# Side-chain substitutions in a minibinder against Mog1

The target was a putative Mog1 protein from Sarcocystidae, possibly a single domain of it. Its site combined a largely hydrophobic patch of β-sheet with a rim of helices and loops bearing many charged and polar residues.

Target sequence: MVRVPLFGGAMACQLPDTFKDVSTIRQVPDNQEVFMDMSSERSVVIEIVEYQENVSDGDASRFFFCDLAKENGATDAQLSSSFIWKDEPRIPISERHVVIVAKGVQQLRQDGTKRVPVEMAIIRVPGHNAEILISLYGEPSDGEPDASKVDAEDSVVFEQLIGAFVITDYSLFV

Starting 67-residue binder, the first lead: GEPKKRVVESEEDFKAFLKEIVKTKRIPDEIIDENGNTVMSPQEFLRFLLFDDEGKKLAKLLLKKAE

This is the structural model for those sequences.
Amino acid sequence: MVRVPLFGGAMACQLPDTFKDVSTIRQVPDNQEVFMDMSSERSVVIEIVEYQENVSDGDASRFFFCDLAKENGATDAQLSSSFIWKDEPRIPISERHVVIVAKGVQQLRQDGTKRVPVEMAIIRVPGHNAEILISLYGEPSDGEPDASKVDAEDSVVFEQLIGAFVITDYSLFV
Amino acid sequence: GEPKKRVVESEEDFKAFLKEIVKTKRIPDEIIDENGNTVMSPQEFLRFLLFDDEGKKLAKLLLKKAE
């Protein structure tokens, strides 16, 4: 795991050192950071979007997981579990945000025989009119879809990624 | 600047385009047909690179060379 600067250094996370920045080979949208693992079928997408004030924290996992599936052109999506991630007590109350985790699978491949595990963090920053969406796409599976079965290595990577995630410059938000 | 566009007219042309990218190390933003209609939007191309077997092979080859 290495520290990775995001959005010009206004944010940071940690990823295995085998993850490479896709922006080095093509332009990605300004609101996104995209990484591909050179040693597996895994990828990470980090996206900043406007705060969805009409979506409660209780509905956020379903809303954003399904919205992500639509943006990905998924032909099927199954949300398996969701929960509120621990609140970070070191963040000032004025900058506090809620972290919601959504885990499931999405049908992202045309062959229809493989599903992609998706672990998603929804970091809600209403004070800055923002949502930060962090998605880890895991190894495709060709078995029966079992949305509750995420690869243990994927879960470790995801938890380290989210656990190390920080916002260091809130002036990034418009 | 304006987005770079690549005209692709057939599946065979698309395969030739992928080989061209390997040689030139240049990826267009968008793929269009001969009439200017979008065949693959920037987001669709990103999904191709992330999730399609051929797209992943291409992306990893280019990322390795960019090191």

All structures and outcomes described here were computed from models of the interface, and none was measured.

## Trial 1: D29S and L50S

Binder D29, in a loop, grazed target R26 and Q27, while L50, in helix 2, rested on target V34 and M36. With both changed to serine, the design was predicted to bind far worse and had no reliable pose. Losing leucine's hydrophobic contact was a plausible cause, though neither substitution was tested alone.

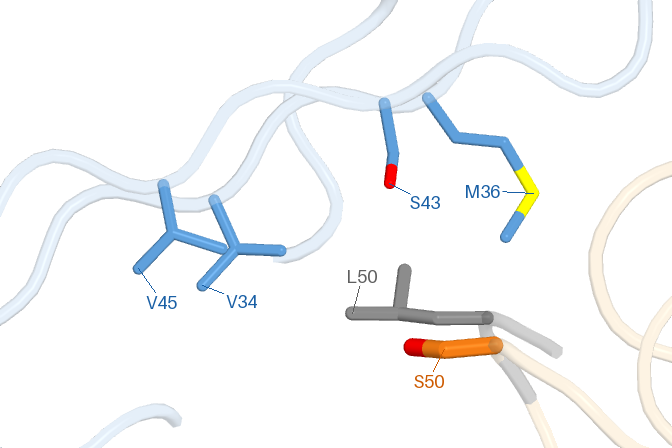
L50S near target V34 and M36, with the old side chain gray, the new one orange and target residues blue. Here and below, any dashes link polar atoms that lie close in one sampled model; a bond that most other predictions lack is treated as absent in the text.

## Trial 2: L46F and F51I

In binder helix 2, L46 lay against target V34, and F51 against target L108 and Y137, its backbone hydrogen-bonded to target R109. The pair gave a predicted loss. The variant could not be placed confidently, suggesting that shape mattered here as well as hydrophobicity.

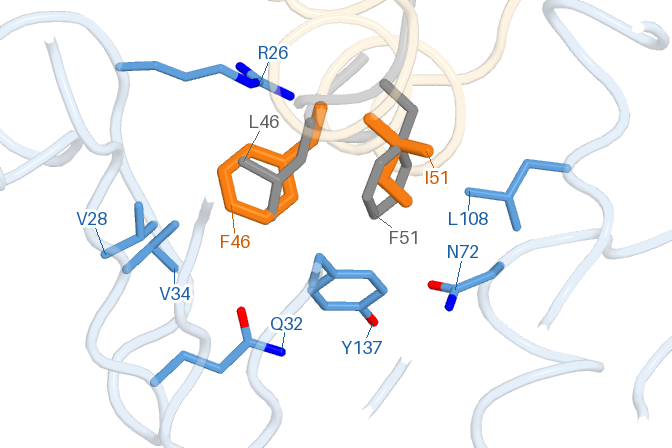
L46F and F51I with target V34, L108 and Y137.

## Trial 3: Q43K and L46E

Binder Q43, also in helix 2, brushed target Q32 and E71, and L46 contacted target V34. Predicted binding hardly changed, so the starting design remained the lead. K43 packed against target E71 and binder F51 reached target N72, perhaps offsetting the looser contact of E46.

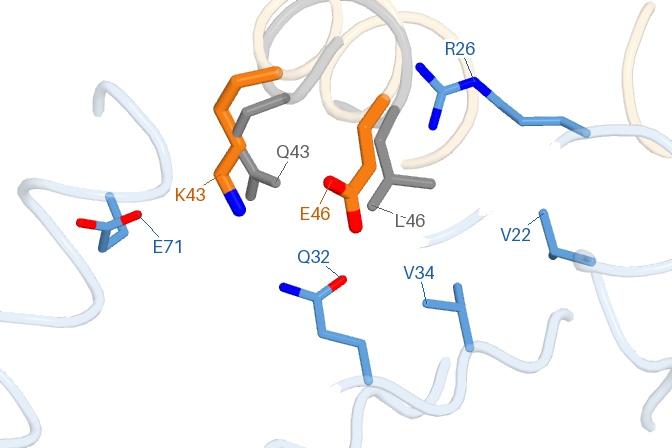
L46E and Q43K with target Q32, V34 and E71.

## Trial 4: I27V and L58V

Binder loop residue I27 sat against target I25 and R26, whereas L58, in helix 3, had no lasting target contact. Shortening both gave a large predicted gain, and this became the current lead. V27 kept only the contact with target R26, which binder L46 now also reached. The smaller side chains may have let the binder settle better, but their contributions could not be separated.

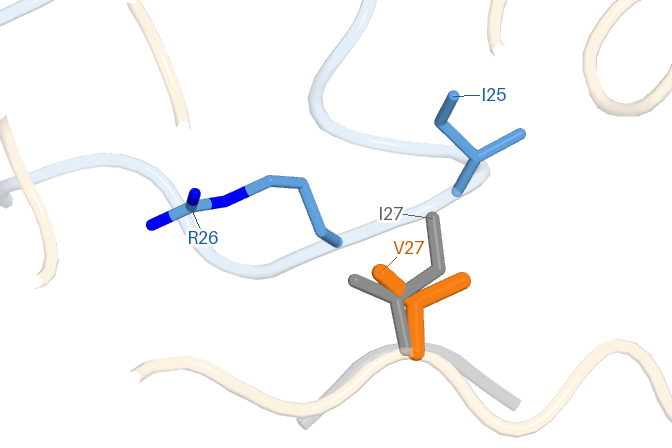
I27V beside target I25 and R26.

## Trial 5: P42Q

Binder P42, in helix 2, made a backbone hydrogen bond to target R26. Glutamine left predicted binding about level and was not kept. The bond persisted, so it apparently did not require proline.

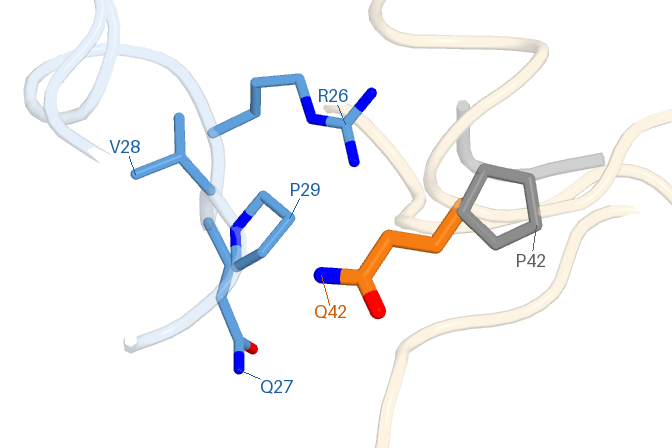
P42Q near target R26 and P29.

## Trial 6: P42Y

Tyrosine next replaced the same proline, whose backbone bonded to target R26. This variant was predicted to bind worse. Y42 packed against target R26 and P29 and hydrogen-bonded to target Q32, but the backbone bond disappeared. Accommodating the ring probably cost more than its contacts returned.

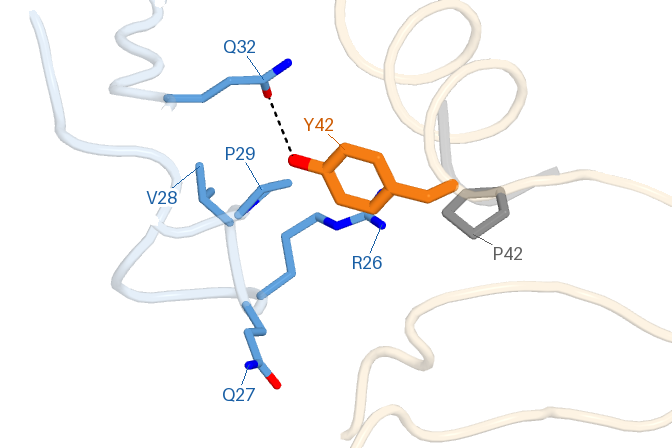
P42Y with target R26, P29 and Q32.

## Trial 7: Q43H and L49Y

Along binder helix 2, Q43 skimmed target Q32 and E71, and L49 leaned on target R26. The result was a predicted loss. H43 bonded to the backbone of target E71, Y49 contacted target I25 and R26, and binder F45 and F51 gained packing. However, binder V27, P42 and L46 lost their hold on target R26, suggesting that the arrangement around this arginine had been disturbed.

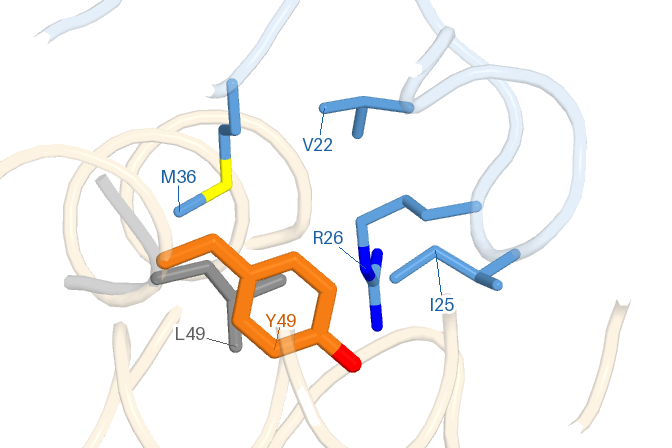
L49Y beside target I25 and R26.

## Trial 8: L63R

Binder L63, in helix 3, nestled among target K20, I25, M36 and M38. Arginine brought a large predicted loss, with no dependable pose. A long, charged side chain probably fitted poorly in a mostly hydrophobic patch beside a lysine.

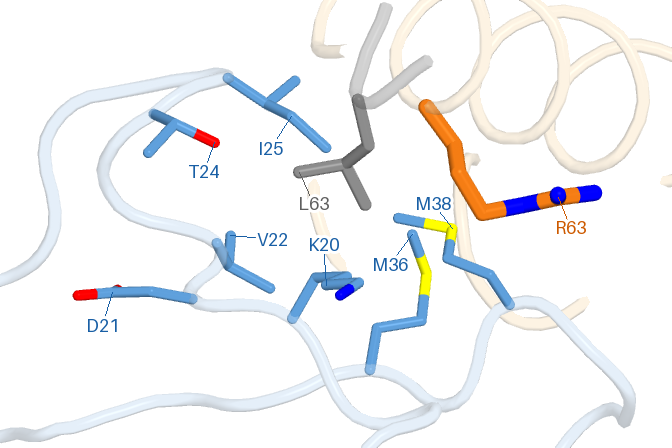
L63R among target K20, I25, M36 and M38.

## Trial 9: Q43R and A59W

Binder Q43 lightly touched target Q32 and E71, while A59, in helix 3, faced target M36. The variant was predicted to bind far worse and could not be positioned reliably. Since position 43 had tolerated lysine in another pair, crowding by tryptophan was the likelier, though unproven, explanation.

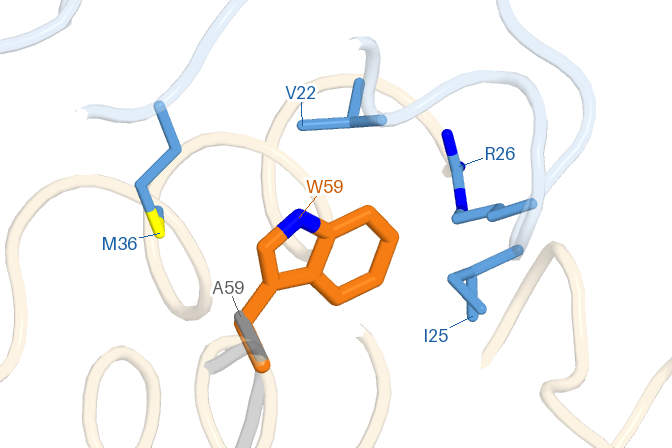
A59W near target I25 and M36.

## Trial 10: D29E

Binder D29 made only glancing contact with target R26 and Q27. Lengthening it made little predicted difference, and the current lead stood. Glutamate kept both the charge and the marginal contacts.

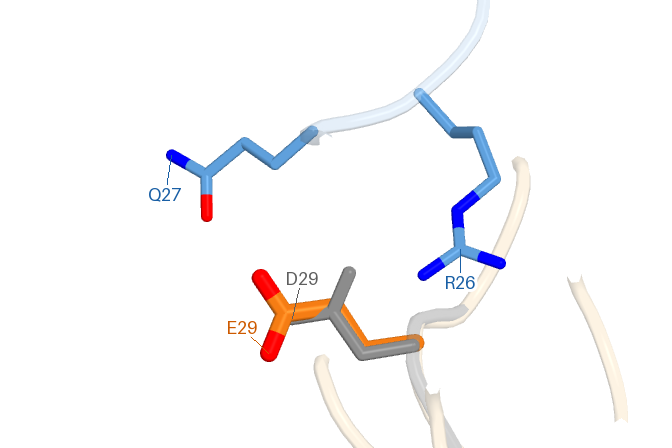
D29E beside target R26 and Q27.

## Trial 11: R47K and L62Q

Binder R47, in helix 2, hydrogen-bonded to the backbone of target E71 and N72 and packed against the latter; L62, in helix 3, covered target I25. A large predicted loss followed, without a trustworthy pose. Lysine offers fewer hydrogen-bonding options than arginine, and glutamine is more polar than leucine, so either could have contributed.

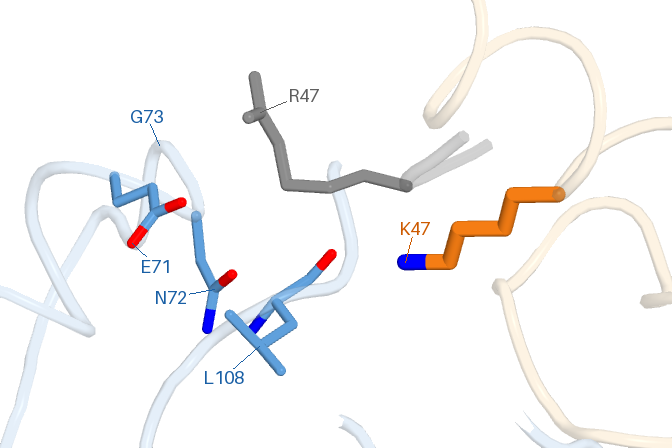
R47K, laid onto the earlier design's pose, near target E71 and N72.

## Trial 12: L62V and A66G

In binder helix 3, L62 rested on target I25, and A66 grazed target T24 and I25. Trimming both produced a predicted loss. V62 still reached target I25, while G66 had no stable contact. Both new residues favor helices less, which may have loosened this segment.

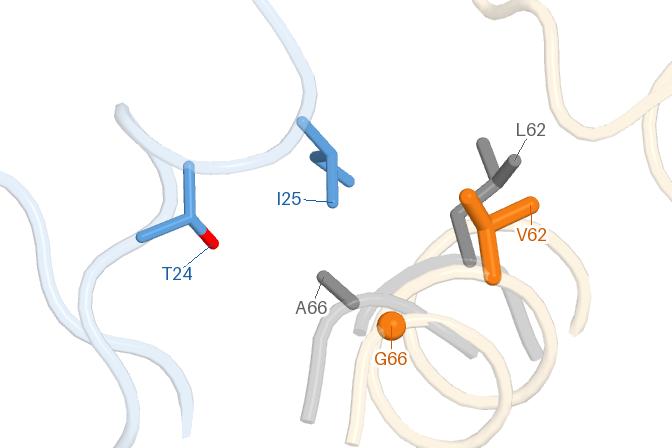
L62V and A66G with target T24 and I25.

## Trial 13: E67Q

The binder's C-terminal E67 just reached target K20. Removing its side-chain charge was predicted to be about neutral, and the substitution was not retained. Q67 had no persistent contact, but there had apparently been little to lose.

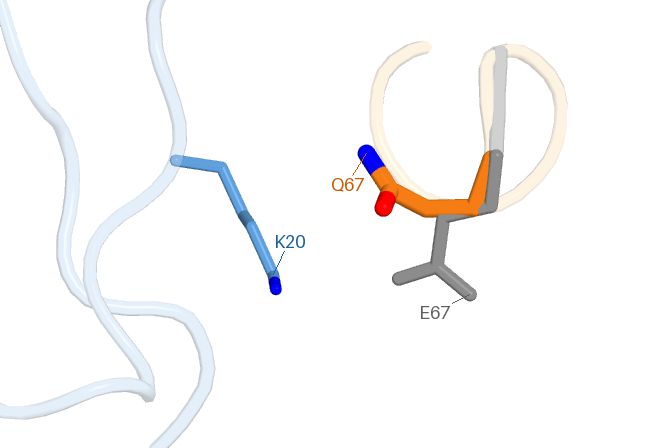
E67Q near target K20.

## Trial 14: F45W

Binder F45, in helix 2, brushed target R26. With tryptophan, the design was predicted to bind about as well as the current lead, which stayed. The larger ring packed against that arginine without evident benefit.

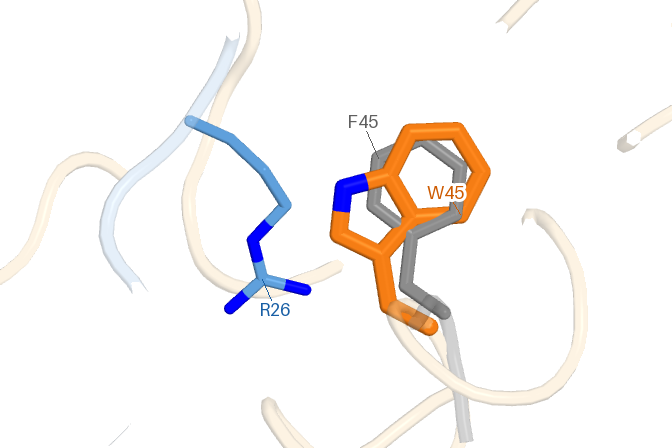
F45W beside target R26.

## Trial 15: P3I and V39L

Binder P3 and V39 lay in loops, neither in steady contact with the target. Together the substitutions gave a predicted gain and were carried forward. Neither new side chain engaged the target, so the contacts did not explain the result.

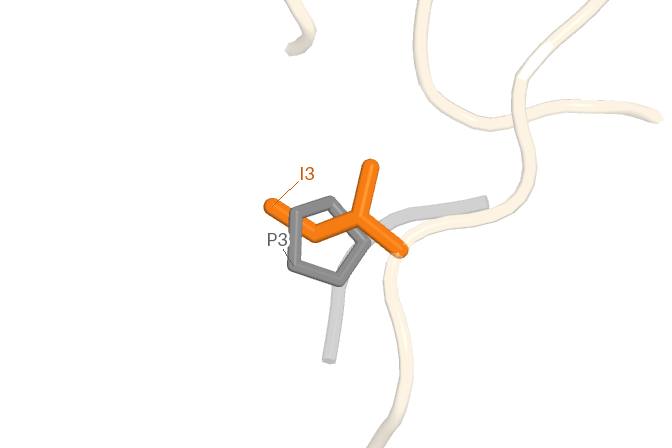
P3I, with no target residue close enough to be drawn.

## Trial 16: E67Q

In the current lead, binder E67 now formed a salt bridge with target K20. Glutamine again left predicted binding essentially unchanged and was not adopted. Q67 only grazed the lysine, suggesting that this terminal bridge contributed little.

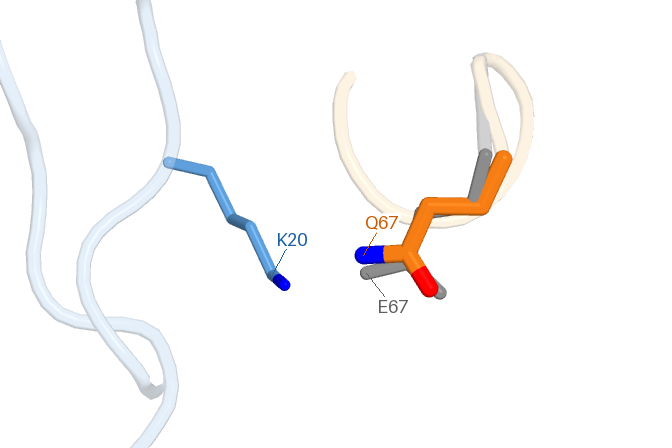
E67Q with target K20.

## Trial 17: R26D

The binder's own R26, in a loop, had no regular target contact. Reversing its charge yielded a large predicted gain, making this the current lead. D26 made no steady contact either, but binder D29 gained a salt bridge to target R26 and a hydrogen bond to target Q27, and binder E2 gained a backbone hydrogen bond to that glutamine. A more negative loop may have approached the target's arginine more readily.

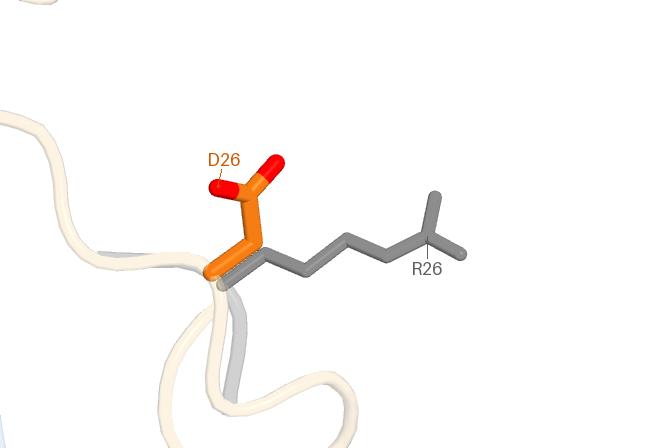
Binder R26D, with no target residue close enough to be drawn.

## Trial 18: Q43E and D52T

Binder Q43 skimmed target P29 and Q32, and loop residue D52 brushed target Q110. There was no clear predicted gain or loss, and the pair was not kept. E43 only grazed target P29, and T52 had no lasting contact. Binder R47 gained contacts with target E71, perhaps balancing the packing lost by binder L46 on target V28 and by binder K56 on target M36.

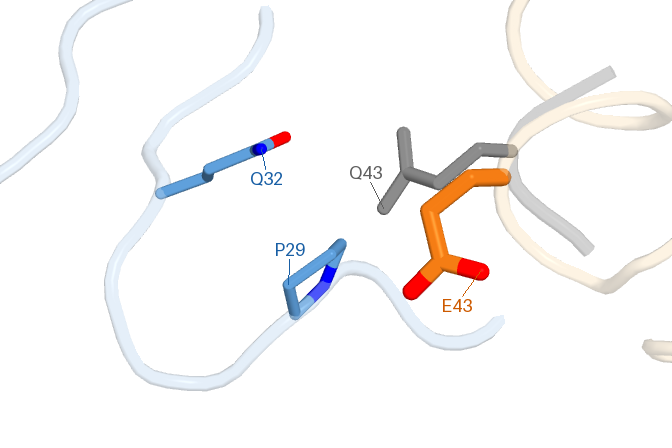
Q43E near target P29 and Q32.

## The final design and what this target wants

The best design came from trial 17 and carried P3I, R26D, I27V, V39L and L58V. It had a confidently modelled interface and was predicted to bind far better than the start.

Final sequence: GEIKKRVVESEEDFKAFLKEIVKTKDVPDEIIDENGNTLMSPQEFLRFLLFDDEGKKVAKLLLKKAE

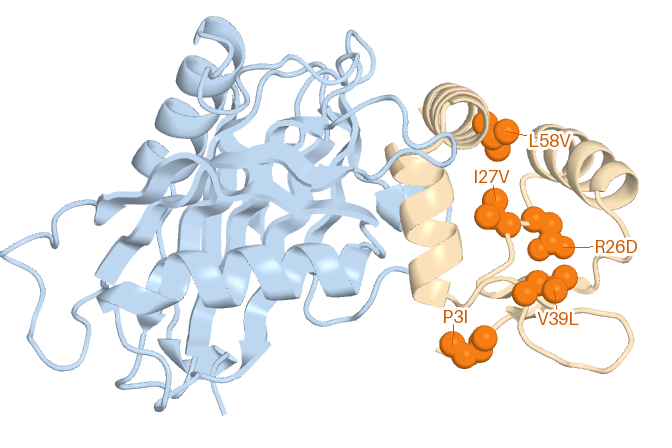
The final complex, with the target pale blue, the binder pale orange and side chains that differ from the start as orange spheres.

The predictions favored a closely fitted hydrophobic core: binder L50 on target V34 and M36, F51 on target L108 and Y137, a small A59 against target M36, L62 on target I25, and L63 among target I25, M36 and M38. Polar contacts bordered it, with binder R47 bonded to target N72. Salt bridges joined binder D53 to target R109, and binder K56 and K60 to target E41, although these positions were never varied.

Around target R26, the predictions favored aliphatic side chains at binder 27 and 49, an intact backbone hydrogen bond from binder 42, and acidic residues at binder 26 and 29. Binder 45 and 67 tolerated conservative substitutions.

The clearest things to avoid were arginine at binder 63 and tyrosine at binder 42. Paired substitutions also argued, less directly, against polar residues at binder 50 and 62, bulk at 49 and 59, and reshaping 46 and 51 together. Extra contacts alone did not ensure better predicted binding, and the gains came from substitutions at the edge of the interface or outside it that left the core intact.